The starting design was a nanobody (VHH) modelled against a largely loop-built surface of a Streptomyces C40 family peptidase, with its CDRs and part of its framework touching the enzyme. Nothing was measured: all structures and effects described here were computed.

Target sequence (possibly one domain of the enzyme): LGDDSSASGRAAAAFSAAQSKIGSPYVYGASGPSSYDCSGLTSWAYAQAGVSIPRTSEAQAGIGTRLTRSQLQVGDLVFFFNDLHHVGLYAGNGQILHAPRTGTVVRYESMDTIGGPFMFGVRV

Starting nanobody: QVQLQESGGGLVQAGGSLRLSCAASGTTFTFDDMGWYRQAPGKERELVAGISIGGITGYADSVKSRFTISRDNAKNTVYLQMNSLKPEDTAVYYCAALNYDPTWTRYWGQGTQVTVSS

Predicted structure:
Amino acid sequence: LGDDSSASGRAAAAFSAAQSKIGSPYVYGASGPSSYDCSGLTSWAYAQAGVSIPRTSEAQAGIGTRLTRSQLQVGDLVFFFNDLHHVGLYAGNGQILHAPRTGTVVRYESMDTIGGPFMFGVRV
Amino acid sequence: QVQLQESGGGLVQAGGSLRLSCAASGTTFTFDDMGWYRQAPGKERELVAGISIGGITGYADSVKSRFTISRDNAKNTVYLQMNSLKPEDTAVYYCAALNYDPTWTRYWGQGTQVTVSS
């Protein structure tokens, strides 16, 4: 865990917390402790790092400076679709850790297989 | 064209109950997920409750045990039973629905006002 109070330290802590939830089922509307939707996972994860972020993905998209794909670091929020209805945590190497959709679990996935366009990232 | 229409909002005293409904039209498919959001003046829209096509539910902590989401797949309709209402529940309530095929698409209703007086 990073003890750094900087954005990268909080992002690393949030990512580590989200990793502990791999295998948890996706449930639309859920934010833990046993099930999550996409923005429920990200908000729960950052709460474990001591940081409060909004509950919905589109509100989370507005909390910071937009990042291009090349600027992403592990734990950054990554947003998809023109209406920003999907979010995950950047996991490095073009992958995210996220709660994808009904019938799935918290898992790693390539940003290129999400089923909609990458829009931008945000550093919490 | 898919349309979602909320109904059931209104004015109610604290401790009272309301039941919201949201019916879909303009579609031949059943949505994968349906849910309710709310937005109070000057605040961000927040997720209240969601329900999958198979009936699995999720709730915001602020409404757990007081609100119950349900759906009727044959009617493509989602409901929100709101009990033990508090002034802080005052908001415009929006219906939302998701379909994942062929692309992940979210649809919004127009909103219905719920006002809880003390």

Residues are numbered sequentially along each chain, not by an antibody scheme. In CDR1, D33 packed against target Y28 and hydrogen-bonded to target T102. Framework Y37 and CDR3 L98 also met target Y28, while CDR2 I56 lay against target V27. Further along CDR3, Y100 rested on target R101, W104 nestled among target F81, H85, H86, P100, R101 and I114, and R106 formed salt bridges with target E58 and D83.

Each variant was compared with the reference, the best design so far, initially this one. Mutations always refer to the nanobody.

## Variant 1: D33N/Y59N

D33N/Y59N was disfavored by the calculation and was set aside. D33 had engaged target Y28 and T102, whereas Y59 in CDR2 only grazed target G29. Asparagine resembles aspartate in shape but lacks its charge, which might weaken the hydrogen bond to T102. However, the variant could not be placed reliably, and either mutation could have been responsible.

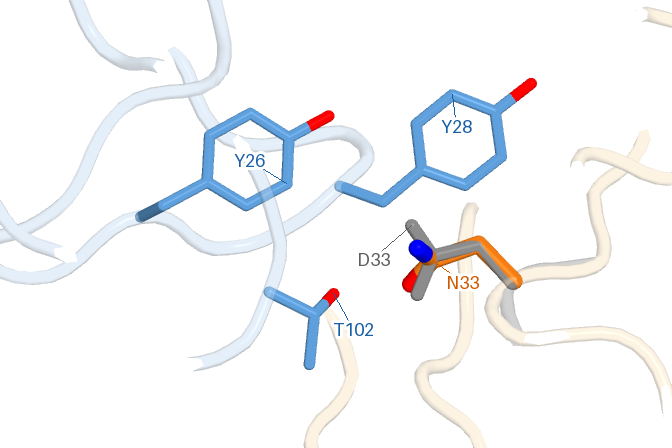
D33N overlaid on the reference pose near target Y26, Y28 and T102, with the old side chain gray, the new one orange and target residues blue. These views use one predicted model apiece and draw its polar contacts as dashes; the discussion ignores those that don't recur across predictions.

## Variant 2: M34G

M34G, in CDR1, was predicted to be beneficial and became the reference. Both methionine and glycine made only marginal contact with target Y28, so the contacts do not explain the gain. Greater backbone freedom beside D33 is one possibility.

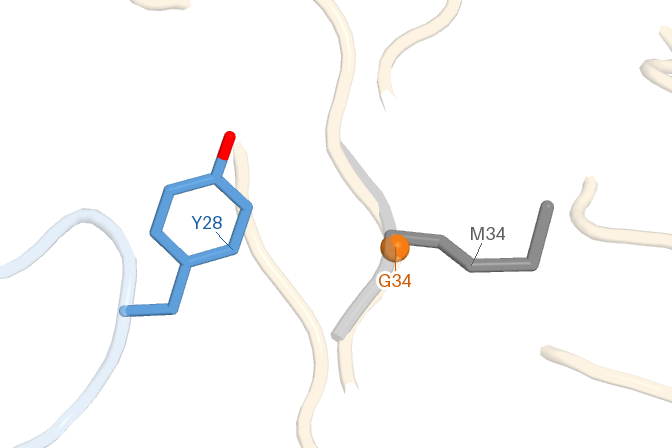
M34G beside target Y28.

## Variant 3: Y100G

Y100G brought a large predicted loss. The tyrosine had packed on target R101, and aromatic rings make good partners for arginine's flat, charged end. Removing the ring, and perhaps loosening CDR3, may explain why no dependable pose emerged.

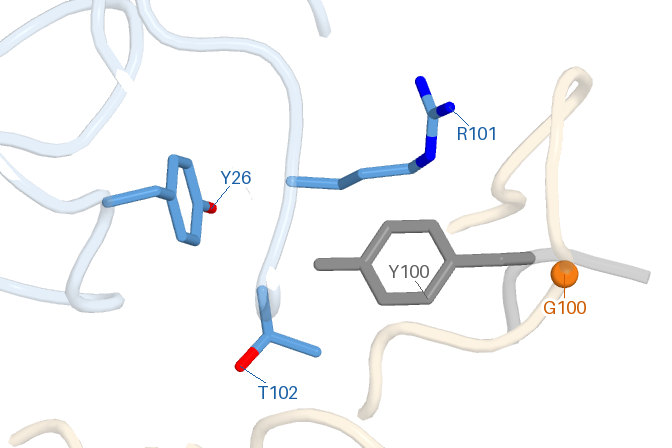
Y100G near target Y26, R101 and T102.

## Variant 4: D33N/R106N

The calculation strongly disfavored D33N/R106N. In the reference, D33 still met target Y28 and T102, while R106 paired with target E58 and packed on H85. The variant neutralized both charges and had no well-defined binding mode, leaving their separate contributions unknown.

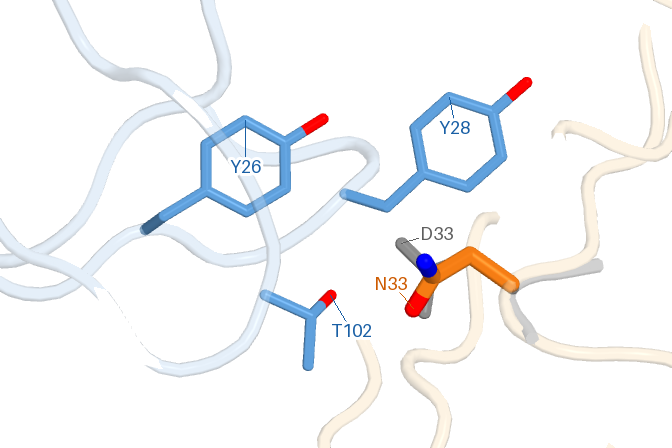
D33N superimposed on the reference pose, with target Y26, Y28 and T102.

## Variant 5: T30P/T103S

T30P/T103S was predicted to be deleterious. Neither T30 in CDR1 nor T103 in CDR3 had touched the target consistently, yet the variant's placement became uncertain. Lost contacts cannot account for this, although altered loop shape might.

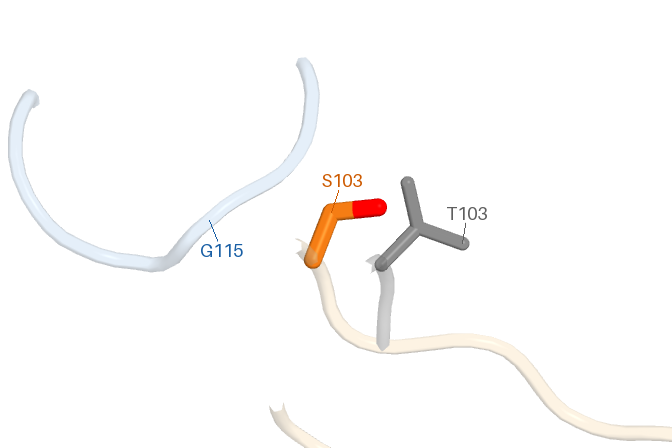
T103S near target G115.

## Variant 6: D33Y/A96I

A large predicted loss followed D33Y/A96I. D33 had packed on target Y28, and A96, at the base of CDR3, had brushed the same ring. Enlarging both may have crowded it or disrupted the bond to target T102, but the model was too uncertain to tell.

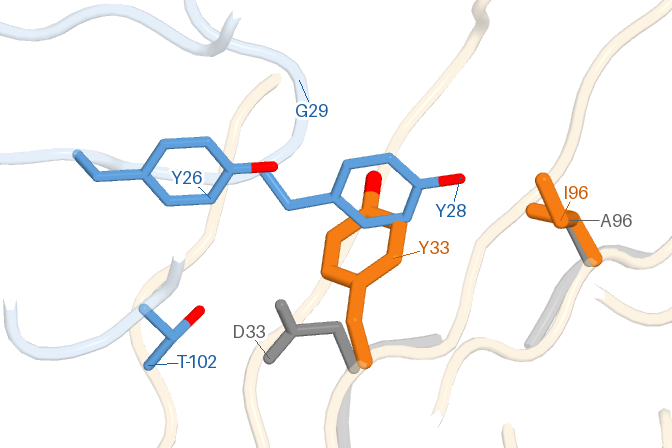
D33Y/A96I laid onto the reference pose, with target Y26, Y28, G29 and T102.

## Variant 7: L98K/T103S

L98K/T103S was favored by the calculation, and both mutations were carried forward. L98 had by now only skimmed target Y26 and H85, whereas K98 hydrogen-bonded to Y26 and packed on Y28. Lysine plausibly suited these tyrosines by combining a long hydrocarbon stem with a polar tip. S103 came lightly against target G115, and neither mutation could be credited alone.

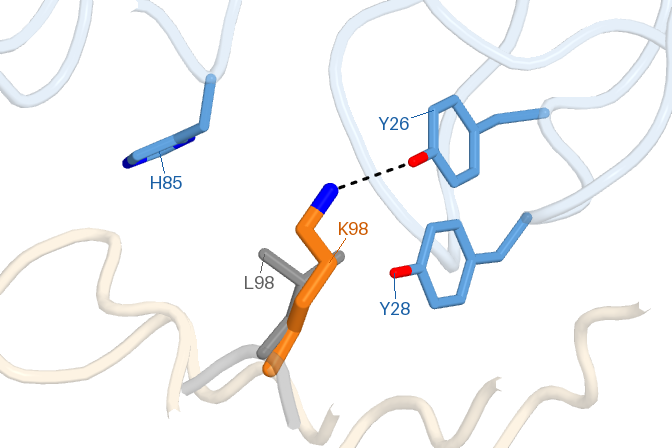
L98K among target Y26, Y28 and H85.

## Variant 8: R106N

On its own, R106N was predicted to be strongly deleterious. Arginine had formed a salt bridge with target E58 and lain against H85, and the shorter, neutral asparagine gave no trustworthy pose. This reference apparently depended on arginine's charge or reach.

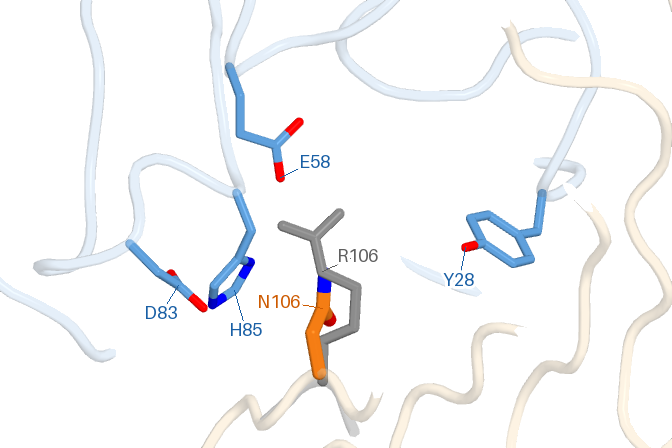
R106N with target Y28, E58, D83 and H85.

## Variant 9: D33Y/T57V

D33Y/T57V was heavily disfavored. T57 in CDR2 had only grazed target V27 and Y28, while D33 had supplied packing on Y28 and the bond to T102. No pose was resolved. Losing aspartate was again a plausible cause, though T57V could have contributed.

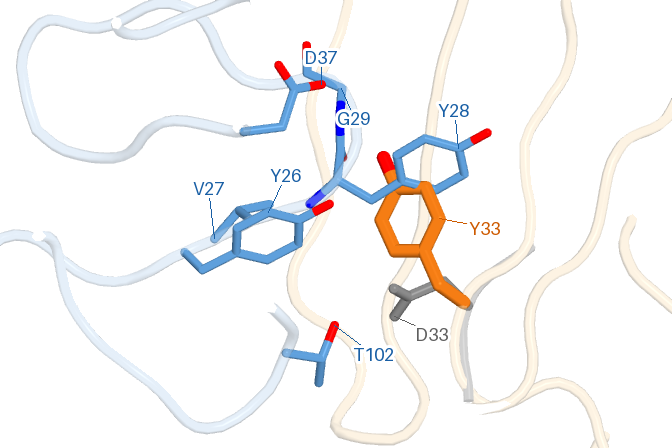
D33Y overlaid on the reference pose, near target Y26, V27, Y28 and T102.

## Variant 10: G58V/R106N

G58V/R106N produced a predicted gain and became the new reference. In CDR2, G58 had merely skirted the target loop from V27 to A30; valine packed on G29 and A30, small residues that allow close approach. N106 kept the contact with target H85 but lost the salt bridge.

Elsewhere, Y100 gained packing on target T102, and framework W108 hydrogen-bonded to target E58. Meanwhile, Y37 lost its packing on target Y28, I56 left target V27, and K98 lost its bond to target Y26. Because this variant differed from variant 8 only by G58V, valine made the difference in that background, perhaps by settling an arrangement that no longer needed arginine.

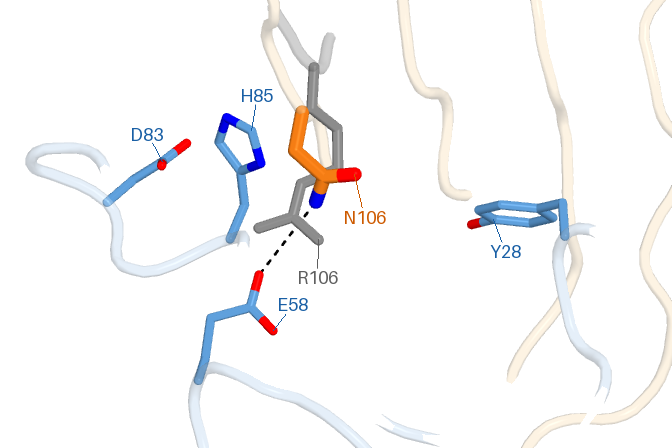
R106N in the G58V/R106N variant, with target Y28, E58, D83 and H85.

## Variant 11: K98M

K98M led to a large predicted loss. K98 had still packed on target Y28, and methionine, though similar in length, yielded no reliable complex. Together with the earlier leucine, this suggested that a charged or polar tip mattered, although the reference's contacts did not show why.

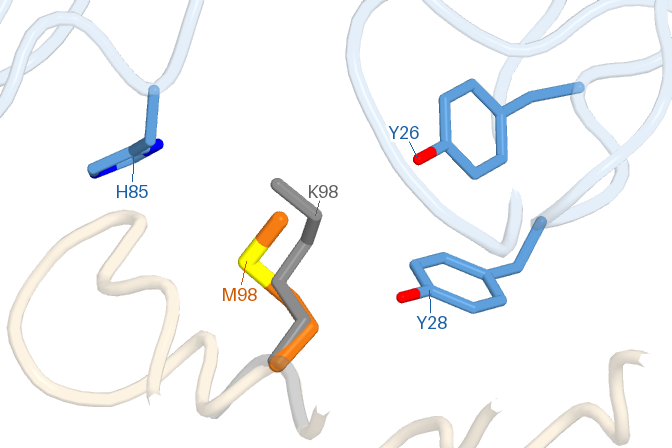
K98M placed on the reference pose, with target Y26, Y28 and H85.

## Variant 12: D33R/G35N

The CDR1 pair D33R/G35N was strongly disfavored by the calculation. It reversed the charge of the residue bonded to target T102 and added a side chain where G35 had just reached target Y28. Charge or crowding could explain the uncertain placement.

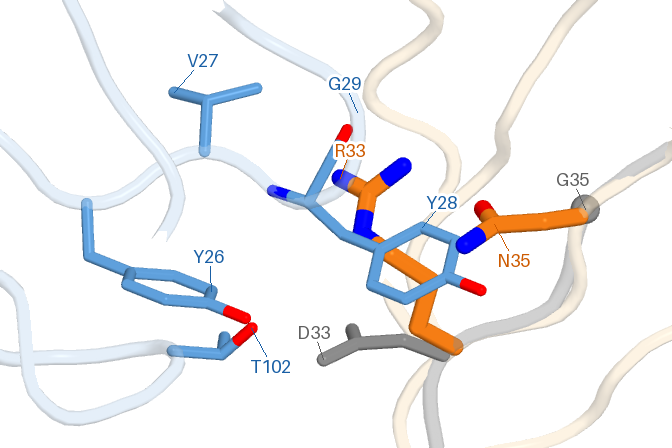
D33R/G35N superimposed on the reference pose, near target Y26, Y28, G29 and T102.

## Variant 13: V58L/N106L

V58L/N106L was predicted to be highly deleterious. V58 had fitted against target G29 and A30, and N106 against target H85. Leucine may have been too long for the first site or too nonpolar for the second; without a credible pose, these could not be distinguished.

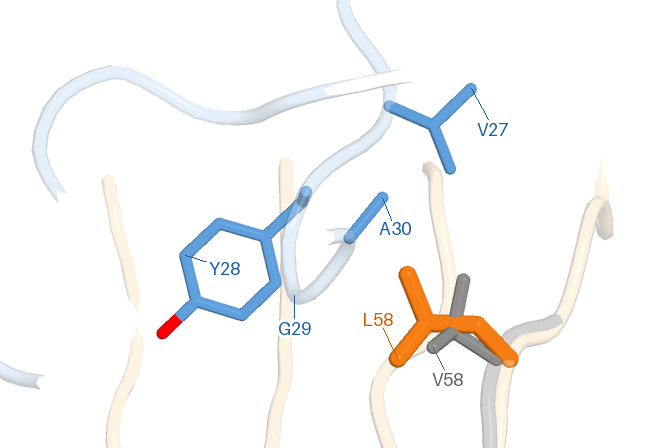
V58L laid onto the reference pose beside target V27, Y28, G29 and A30.

## Variant 14: Y100Q/W104Q

Y100Q/W104Q gave a predicted loss. Y100 had packed on target R101 and T102 and bonded to the T102 backbone, but Q100 hardly reached either. Q104 retained a backbone hydrogen bond to target H85 while giving up tryptophan's packing on F81, H85, H86, P100 and I114. New backbone hydrogen bonds, from P102 to target H85 and N106 to target D83, apparently could not replace the aromatic surfaces.

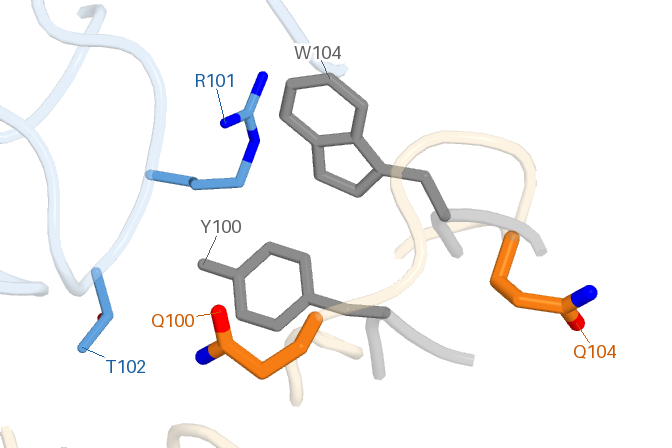
Y100Q/W104Q with target R101 and T102, the reference laid onto the variant's pose.

## Variant 15: A96S/W104Q

The calculation weighed heavily against A96S/W104Q. S96 turned a faint contact with target Y28 into a hydrogen bond, and Y100 gained one to target T102. Q104 bonded to target R101 but kept only H85 from tryptophan's packing partners. As in variant 14, poorer filling of this partly hydrophobic pocket was a likely cause, though it was not isolated.

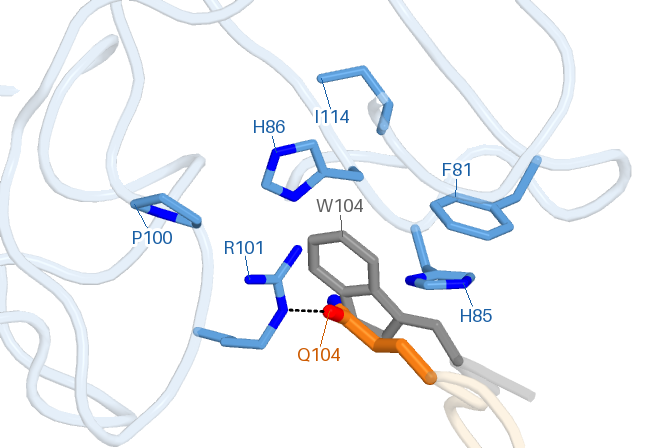
W104Q among target F81, H85, H86, P100, R101 and I114.

## Variant 16: D33P/I53T

For D33P/I53T, the predicted loss was large. Proline could not reproduce aspartate's hydrogen bond to target T102 and might have distorted CDR1. I53 in CDR2 had only brushed T102, but with no clear pose, its replacement could not be discounted.

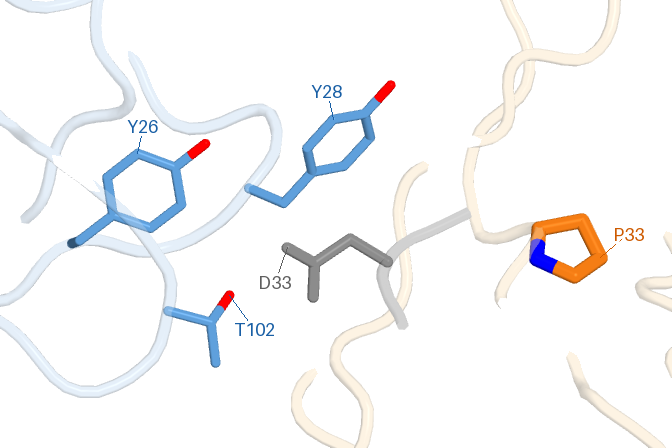
D33P overlaid on the reference pose, with target Y26, Y28 and T102.

## Variant 17: A96E/T105G

A96E/T105G was strongly favored by the calculation and was retained. Where alanine had scarcely met target Y28, glutamate packed on it and formed a hydrogen bond, as a carboxylate readily does with a tyrosine hydroxyl. G105, like T105, only grazed target H85.

The gain came although E96 lay near the like-charged target E58, Y100 lost its packing on target T102, and W104 lost its backbone bond to target H85. Closer engagement of Y28 is a plausible explanation, but glycine may also have helped CDR3 settle.

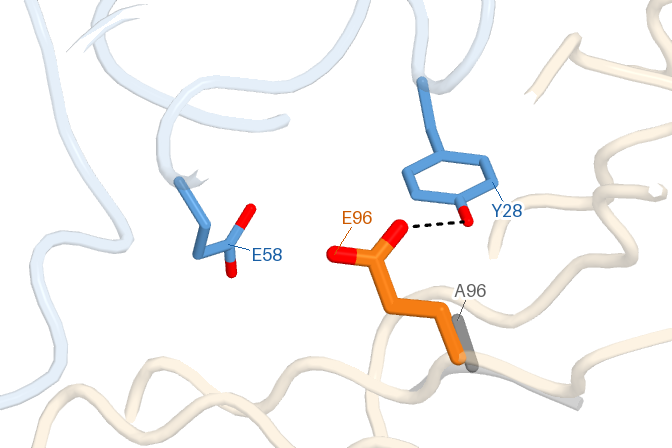
A96E with target Y28 and E58.

## What the predictions favor

The best design, M34G/G58V/A96E/L98K/T103S/T105G/R106N, showed a large predicted gain over the start and had a confidently modelled interface.

Final nanobody: QVQLQESGGGLVQAGGSLRLSCAASGTTFTFDDGGWYRQAPGKERELVAGISIGGITVYADSVKSRFTISRDNAKNTVYLQMNSLKPEDTAVYYCEAKNYDPSWGNYWGQGTQVTVSS

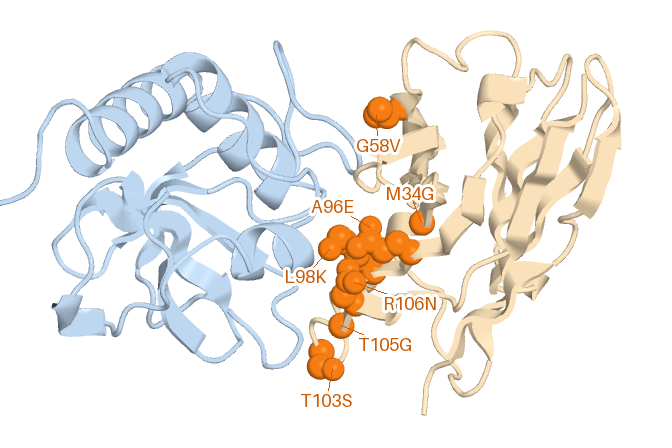
The final complex, with the target pale blue, the nanobody pale orange and side chains that differ from the start as orange spheres.

The predictions favor surrounding target Y28 with side chains that pack while offering a polar end, here D33, E96 and K98, with D33 also bonding to target T102. They favor aromatic residues in CDR3: Y100 against target R101, and W104 among target F81, H85, H86, P100 and I114. A compact hydrophobic residue at binder position 58 suits target G29, while framework Y37, L47 and W108 complete the interface at target T56, G29 and E58.

The calculations argue against stripping either CDR3 aromatic, putting methionine at position 98, or replacing D33, although D33 and W104 were never mutated alone. Exchanging R106 for asparagine was tolerated only alongside V58, so its salt bridge to target E58 appears worth keeping unless other contacts take over.